Engineer: We have a nanobody against the divalent-cation tolerance protein CutA from Sphingomonadaceae.

The target is: MSDIALLQTTFGTAEEAEAVARVLVEEGLAACVNVMASCTSIFHWKDAVQTEVETPVLFKTSMARALALRDRLIELHSYDLPMIELWPAAATEDGARWIEETLAR

The starting design is: QVQLQESGGGLVQPGGSLRLSCAASGSFSSINIVGWYRQVPGKERELVATIFPNGATYFADSARGRFTISRGNAKNTVYLQMNNLKPEDTAVYYCWSIPKGYSFGGTWGQGTQVTVSS

The two are predicted to dock like this:
Amino acid sequence: MSDIALLQTTFGTAEEAEAVARVLVEEGLAACVNVMASCTSIFHWKDAVQTEVETPVLFKTSMARALALRDRLIELHSYDLPMIELWPAAATEDGARWIEETLAR
Amino acid sequence: QVQLQESGGGLVQPGGSLRLSCAASGSFSSINIVGWYRQVPGKERELVATIFPNGATYFADSARGRFTISRGNAKNTVYLQMNNLKPEDTAVYYCWSIPKGYSFGGTWGQGTQVTVSS
Repeated sequence: MSDIALLQTTFGTAEEAEAVARVLVEEGLAACVNVMASCTSIFHWKDAVQTEVETPVLFKTSMARALALRDRLIELHSYDLPMIELWPAAATEDGARWIEETLAR
Repeated sequence: QVQLQESGGGLVQPGGSLRLSCAASGSFSSINIVGWYRQVPGKERELVATIFPNGATYFADSARGRFTISRGNAKNTVYLQMNNLKPEDTAVYYCWSIPKGYSFGGTWGQGTQVTVSS
């Protein structure tokens, strides 16, 4: 098992999610991006509990590129305060190698 | 509330050029993400090009090298310049935009037809 980096956020629409994902792959900051089915988000905002539909996205990258990916995602994301979670994950040897080779291109 | 209107479509011969415009009728600033999608009947819409507030751009492989995207001086217009058009570029082209800050929904234009035929 070799570590890769996972990064997760949500977008307000699938269209934004696709646009940002494609830029981050093209720039070599993410090796793979999963744009997922919509979710229901429940949260406090302006003194009330809000319900919104969002598009979750999972980015897969190397440990070496994780912070650069995060910083670029912040620049591209339309939210003023996007929630972005980053963690290491154990991947299969083949999976981790594919990530490294894809990003080396 | 922002409304988007595309214009500049039409009939053009292969190898020709068209400039599509996306104009906003309400608040529309350089901080909006603006994208162009296209749709051929019977197929899903596909992303063609995007321009971000910080100036970053994306182009689909089918558009790269032939299309450019830019913001107008008035900051309420985005242009898609399409050069060396091919029959496979025939589609309805849609402008899409989302404002920065409160992004739980985007706005679509009504579309403009581009037809590339001899």

How does it sit?

Analyst: All structures and binding effects here are computed by a model, not measured. Numbering runs sequentially along each chain, with no antibody scheme.

The binder covers the target helix bearing E15 to E26. In CDR2, F52 rests on target A19, V20, V23 and L76, while Y58 hydrogen-bonds to target R22. CDR1's I33 and CDR3's W96 meet target E16. From the framework, Y37, L47 and W108 lie against the helix, and R64 forms a salt bridge with target E26. CDR3 also reaches the target's S78 loop and nearby strands.

Engineer: What does W96H/F104M do?

Analyst: It scores far below the start. In CDR3, W96 lies against target E15 and E16, and F104 against F43, E52 and E54. The candidate has no reliable pose, so its contacts are unknown. Shrinking the tryptophan may cost packing, but the two changes can't be separated.

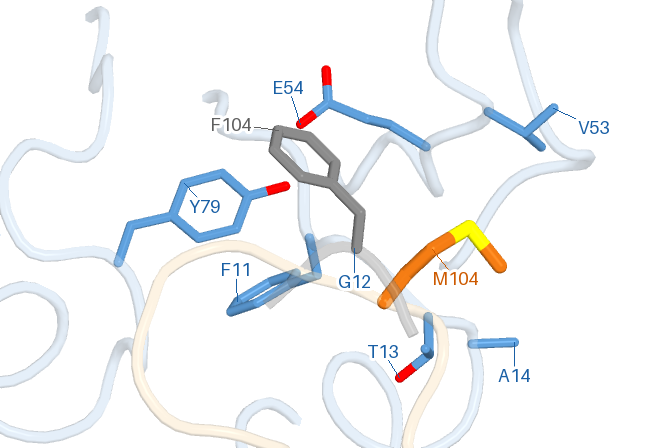
F104M laid onto the earlier pose, with the old side chain gray, the new one orange and target residues, including G12, E54 and Y79, blue. Throughout, dashed lines are the polar contacts of just the one model drawn; a bond that most other predictions lack is treated as absent in the text.

Engineer: And T57S, in CDR2?

Analyst: That is predicted to be neutral. Threonine and serine both just graze target V23, so the methyl group seems to matter little. The start remains the running best.

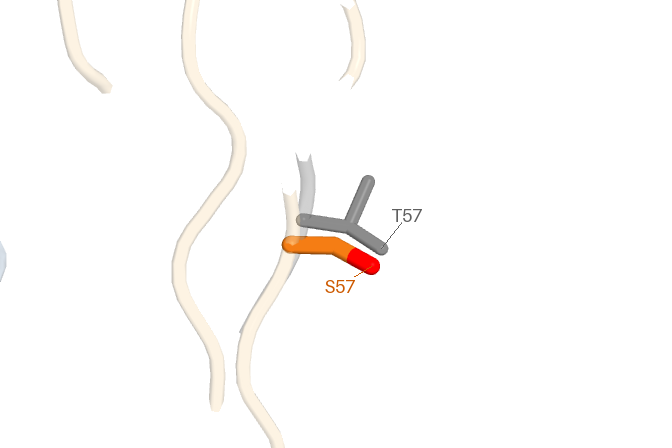
T57S, with no target residue near enough to draw.

Engineer: How about F52W?

Analyst: Predicted affinity falls sharply. Phenylalanine sits on the hydrophobic patch formed by target A19, V20, V23 and L76, and with tryptophan the model can't place the binder confidently. The larger ring probably doesn't fit where these helices meet.

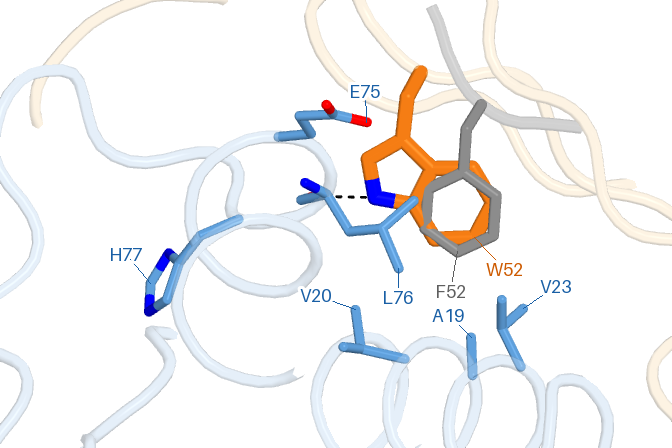
F52W beside target A19, V20, V23 and L76.

Engineer: What happens with Y58D?

Analyst: It is predicted to bind more weakly. Tyrosine hydrogen-bonds to target R22 and lies along R22, V23 and E26. The new pose is uncertain, but aspartate would remove the ring and put a negative charge near E26, and either could hurt.

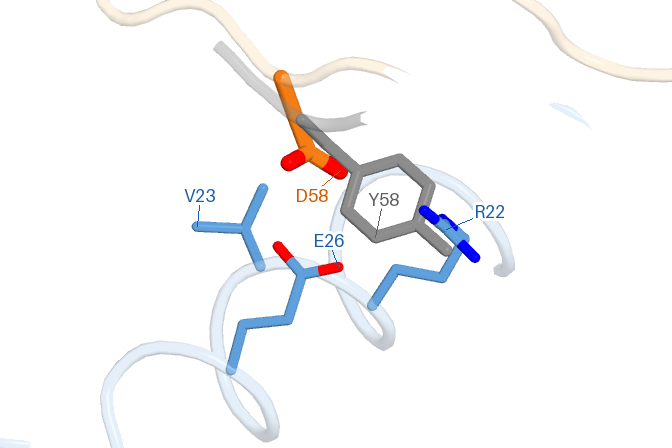
Y58D with target R22, V23 and E26.

Engineer: And N32H, in CDR1?

Analyst: The modelled interaction gets stronger. Asparagine has no consistent contact, whereas histidine hydrogen-bonds to the backbone of target L76 and rests against S78. The ring appears to bridge a gap to that stretch, although binder T50 loses its packing on target A19. This becomes the running best.

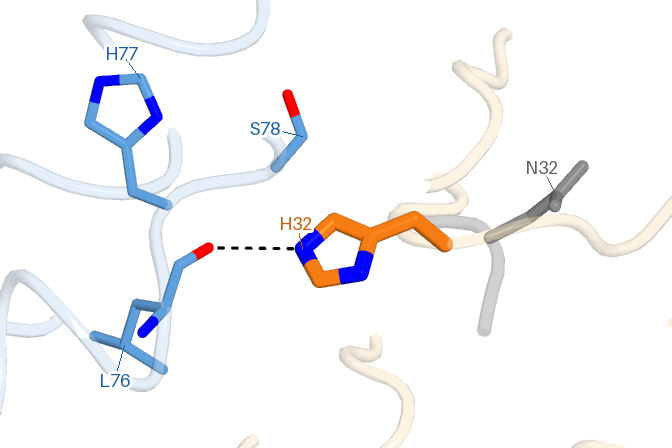
N32H next to target L76, H77 and S78.

Engineer: What does I33W/G101T/S103M do on top of that?

Analyst: It is predicted to be strongly deleterious. In the running best, I33 meets target E16, G101 makes backbone hydrogen bonds with target S78 and D80, and S103 skims target G12 and Y79. Every replacement adds bulk, so crowding is plausible, but there is no trustworthy pose to show where.

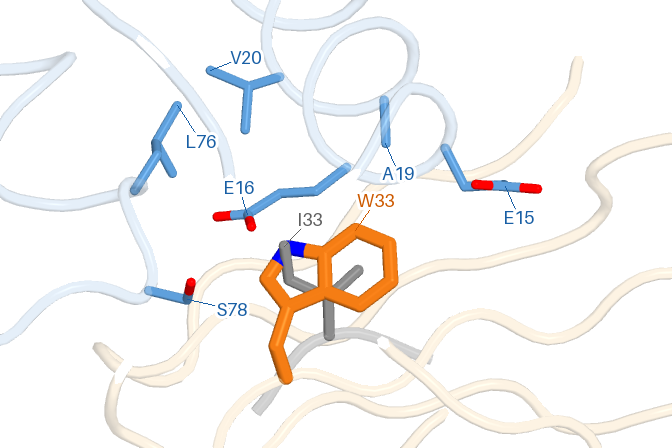
I33W among target E16, A19, V20 and L76.

Engineer: And S103G alone?

Analyst: Predicted affinity is about unchanged. Like serine, glycine only brushes the target around G12 and Y79. Binder T50 regains target A19 while binder F104 loses target F43. The serine side chain looks dispensable, but the change isn't carried forward.

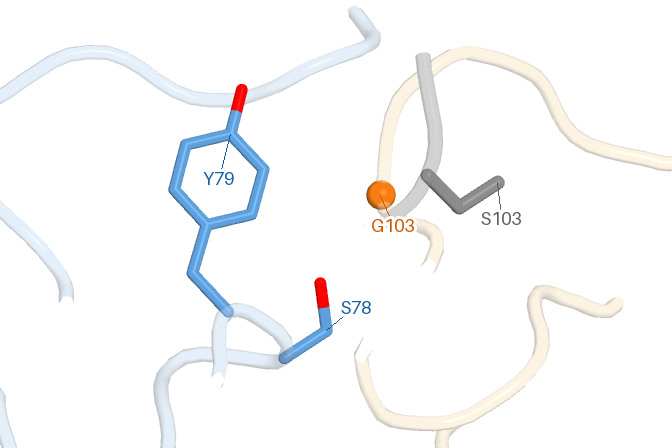
S103G near target S78 and Y79.

Engineer: How does I33V/N54W fare?

Analyst: It scores far below the running best, and its placement is unresolved. Valine shortens the side chain that meets target E16. Tryptophan adds a large ring in CDR2, where asparagine only just reaches target R72, E75 and L76. Either could be responsible.

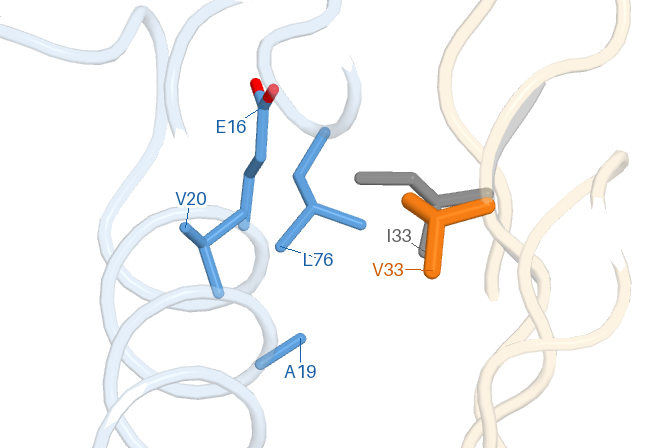
I33V with target E16, A19, V20 and L76.

Engineer: What about Y58Q/G101Q?

Analyst: The modelled interaction gets much weaker, with no dependable pose. Binder position 58 gives up the ring that lies on target R22 and E26. Position 101 gives up glycine, whose flexibility may allow its backbone bonds to target S78 and D80. Their separate costs are unknown.

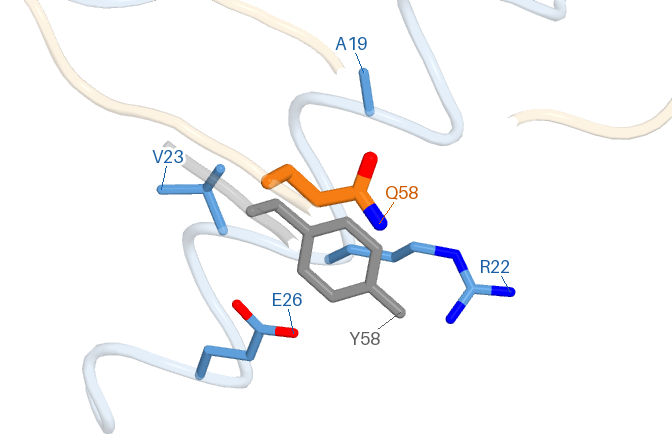
Y58Q beside target A19, R22, V23 and E26.

Engineer: And I33Y/I98S/F104K?

Analyst: Predicted affinity falls a long way. Beforehand, I33 contacts target E16, CDR3's I98 lightly touches target E16 and S78, and F104 covers target F43, E52 and E54. Lysine might seem suited to those glutamates, but the model settles on no clear arrangement, and no single change can be blamed.

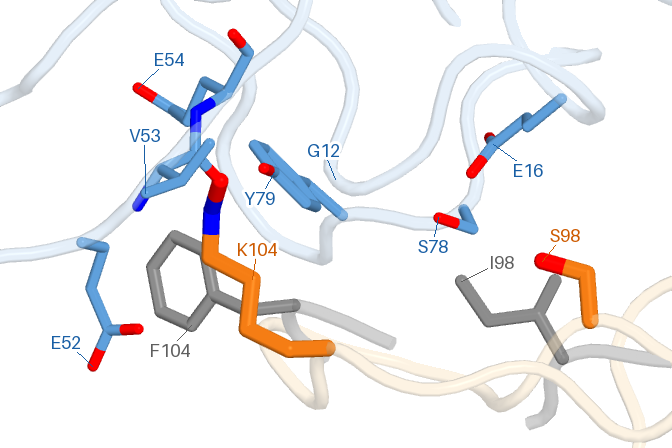
F104K and I98S with target E16, E52, E54 and S78.

Engineer: What comes of F52I/Y102F?

Analyst: This candidate is predicted to bind far more weakly and can't be placed with confidence. Isoleucine replaces the flat ring on the target's hydrophobic patch with a branched chain. CDR3's Y102, now against target F43 and Y79, loses its hydroxyl. Given F52W, I suspect position 52 is sensitive to shape, though this pair doesn't isolate it.

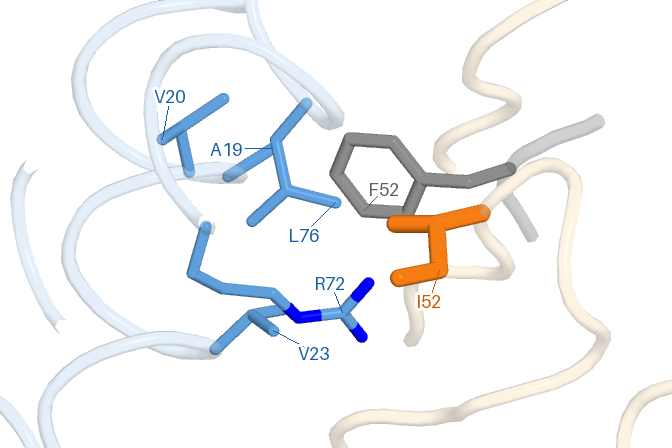
F52I among target A19, V20, V23 and L76.

Engineer: And Y58W/Y102R?

Analyst: Predicted affinity rises, and both changes enter the running best. W58 lacks tyrosine's hydrogen bond to target R22 but covers V23 as well as R22 and E26. R102 keeps the packing against target F43 and Y79, and brings positive charge to an acidic region. Broader packing, charge or both could explain the gain.

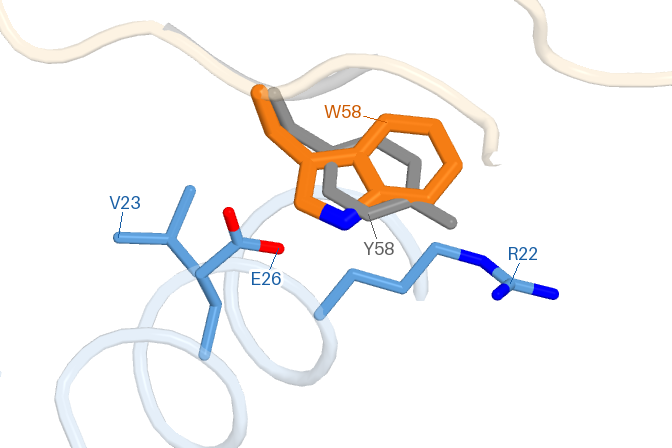
Y58W with target R22, V23 and E26.

Engineer: What does F104S do?

Analyst: It scores about level with the running best and isn't kept. Serine gives up the ring's contacts with target F43, E52 and E54. Meanwhile binder K100 gains a hydrogen bond to the target's H77 backbone and packing against S78, which may compensate.

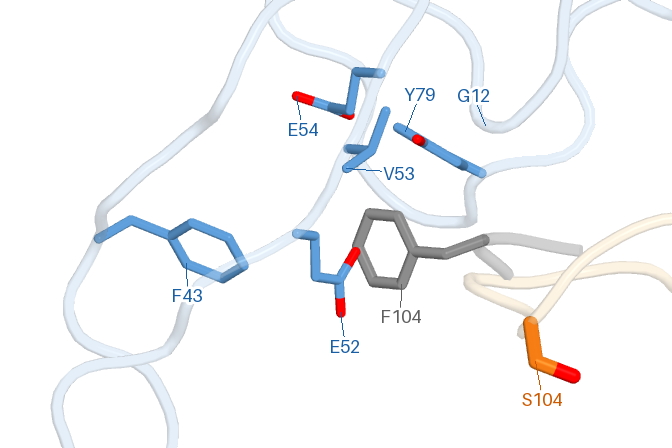
F104S near target F43, E52 and E54.

Engineer: And F104I?

Analyst: That is predicted to be deleterious. Of the ring's target partners, isoleucine keeps only E52. Lost packing alone can't explain this, since serine loses more at no cost. The branched side chain may suit the loop poorly, but the contacts don't settle it.

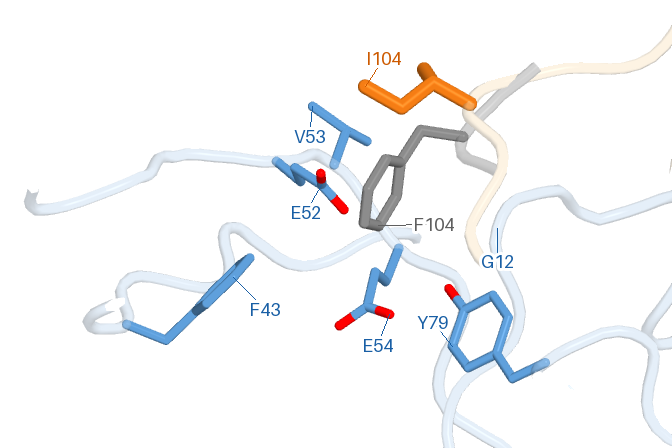
F104I near target F43, E52 and E54.

Engineer: How about P53I/K100R?

Analyst: The candidate is predicted to bind more tightly and becomes the running best. In CDR3, lysine only grazes target S78, while arginine forms a salt bridge with D80. Binder H32 adds a hydrogen bond to the target's H77 backbone, though W58 slips off target V23. CDR2 position 53 has no lasting contact either way. The salt bridge is a natural explanation, but removing proline could help indirectly.

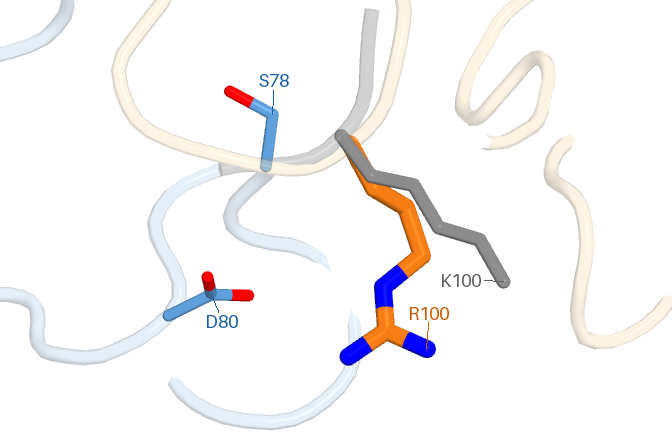
K100R with target S78 and D80.

Engineer: What happens with T57R/W58S/G101N?

Analyst: The modelled interaction becomes far weaker. R57 merely skims target V23 and E26, S58 keeps target R22 but loses E26, and N101 loses the backbone bond to target S78. The salt bridges from binder R100 to target D80 and binder R102 to target E54 also go, and binder R64 approaches the like-charged target R22. Binder Y37 and T50 gain helix contacts, evidently too little to compensate. Replacing glycine may disturb CDR3, though that change isn't isolated.

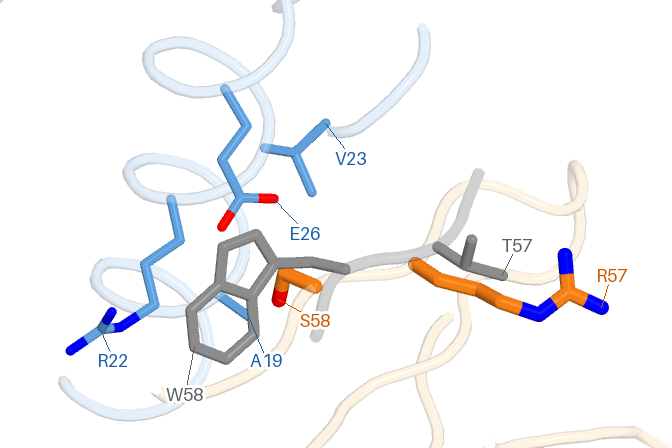
W58S and T57R beside target A19, R22, V23 and E26.

Engineer: And A56T, in CDR2?

Analyst: It is predicted to be beneficial and is carried forward. Alanine hardly reaches target R72 and L76. Threonine nestles against V23 and L76 and hydrogen-bonds to R72, while binder W58 regains target V23. A methyl and a hydroxyl seem well matched to this border between hydrophobic and polar surface.

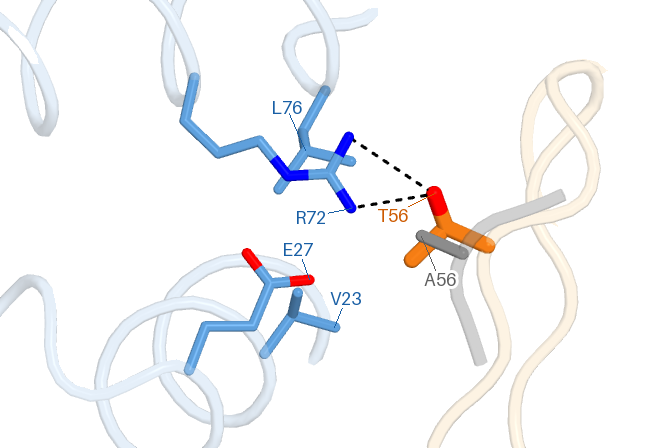
A56T among target V23, E27, R72 and L76.

Engineer: What does S29D/S103G/F104S do?

Analyst: It scores above the running best and replaces it. CDR1 position 29 makes no stable contact before or after. Position 103 shifts its light touch from target G12 and Y79 to E52, and S104 gives up the ring's packing on target E52 and E54. Binder R102 gains a salt bridge with target E52, perhaps because smaller neighbours give it room. S103G and F104S are each neutral alone in earlier backgrounds, so the credit stays with the combination.

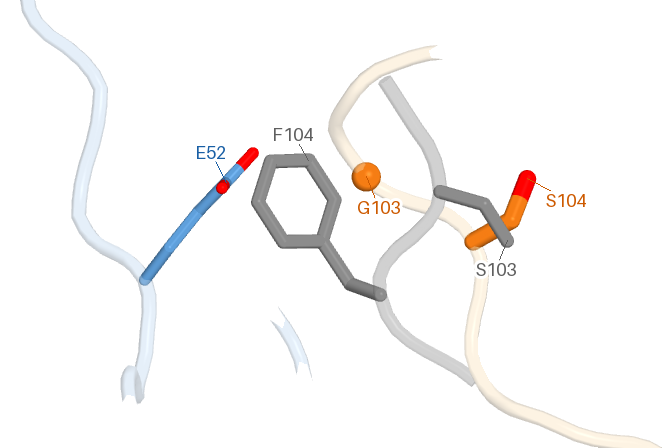
F104S and S103G near target E52, with the old binder laid onto the new pose.

Engineer: Which design is best overall?

Analyst: That candidate, which carries S29D/N32H/P53I/A56T/Y58W/K100R/Y102R/S103G/F104S. It scores far above the start, and its predicted interface is confident.

Its sequence is: QVQLQESGGGLVQPGGSLRLSCAASGSFDSIHIVGWYRQVPGKERELVATIFINGTTWFADSARGRFTISRGNAKNTVYLQMNNLKPEDTAVYYCWSIPRGRGSGGTWGQGTQVTVSS

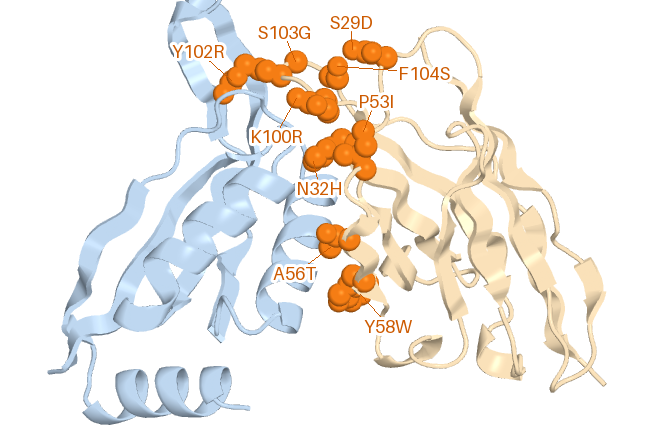
The final complex, with the target pale blue, the binder pale orange and side chains that differ from the start as orange spheres.

Engineer: So what does this target want from a binder?

Analyst: The predictions favor a close fit on the helices: binder F52 on target A19, V20, V23 and L76, a threonine at 56 reaching target R72, and a broad aromatic at 58 along target R22 to E26. Binder I33, L47, W96 and W108 cover the helix's early turns, and R64 pairs with target E26.

Along the target's L76 to S78 stretch, they favor hydrogen bonds to the backbone, from binder H32 and G101. Beyond it, they favor binder arginines at 100 and 102 facing target D80, E52 and E54, with small residues at binder 103 and 104.

The single changes to avoid are F52W, Y58D and F104I. Replacing binder I33, W96 or G101 also looks risky, although that evidence comes only from combined changes.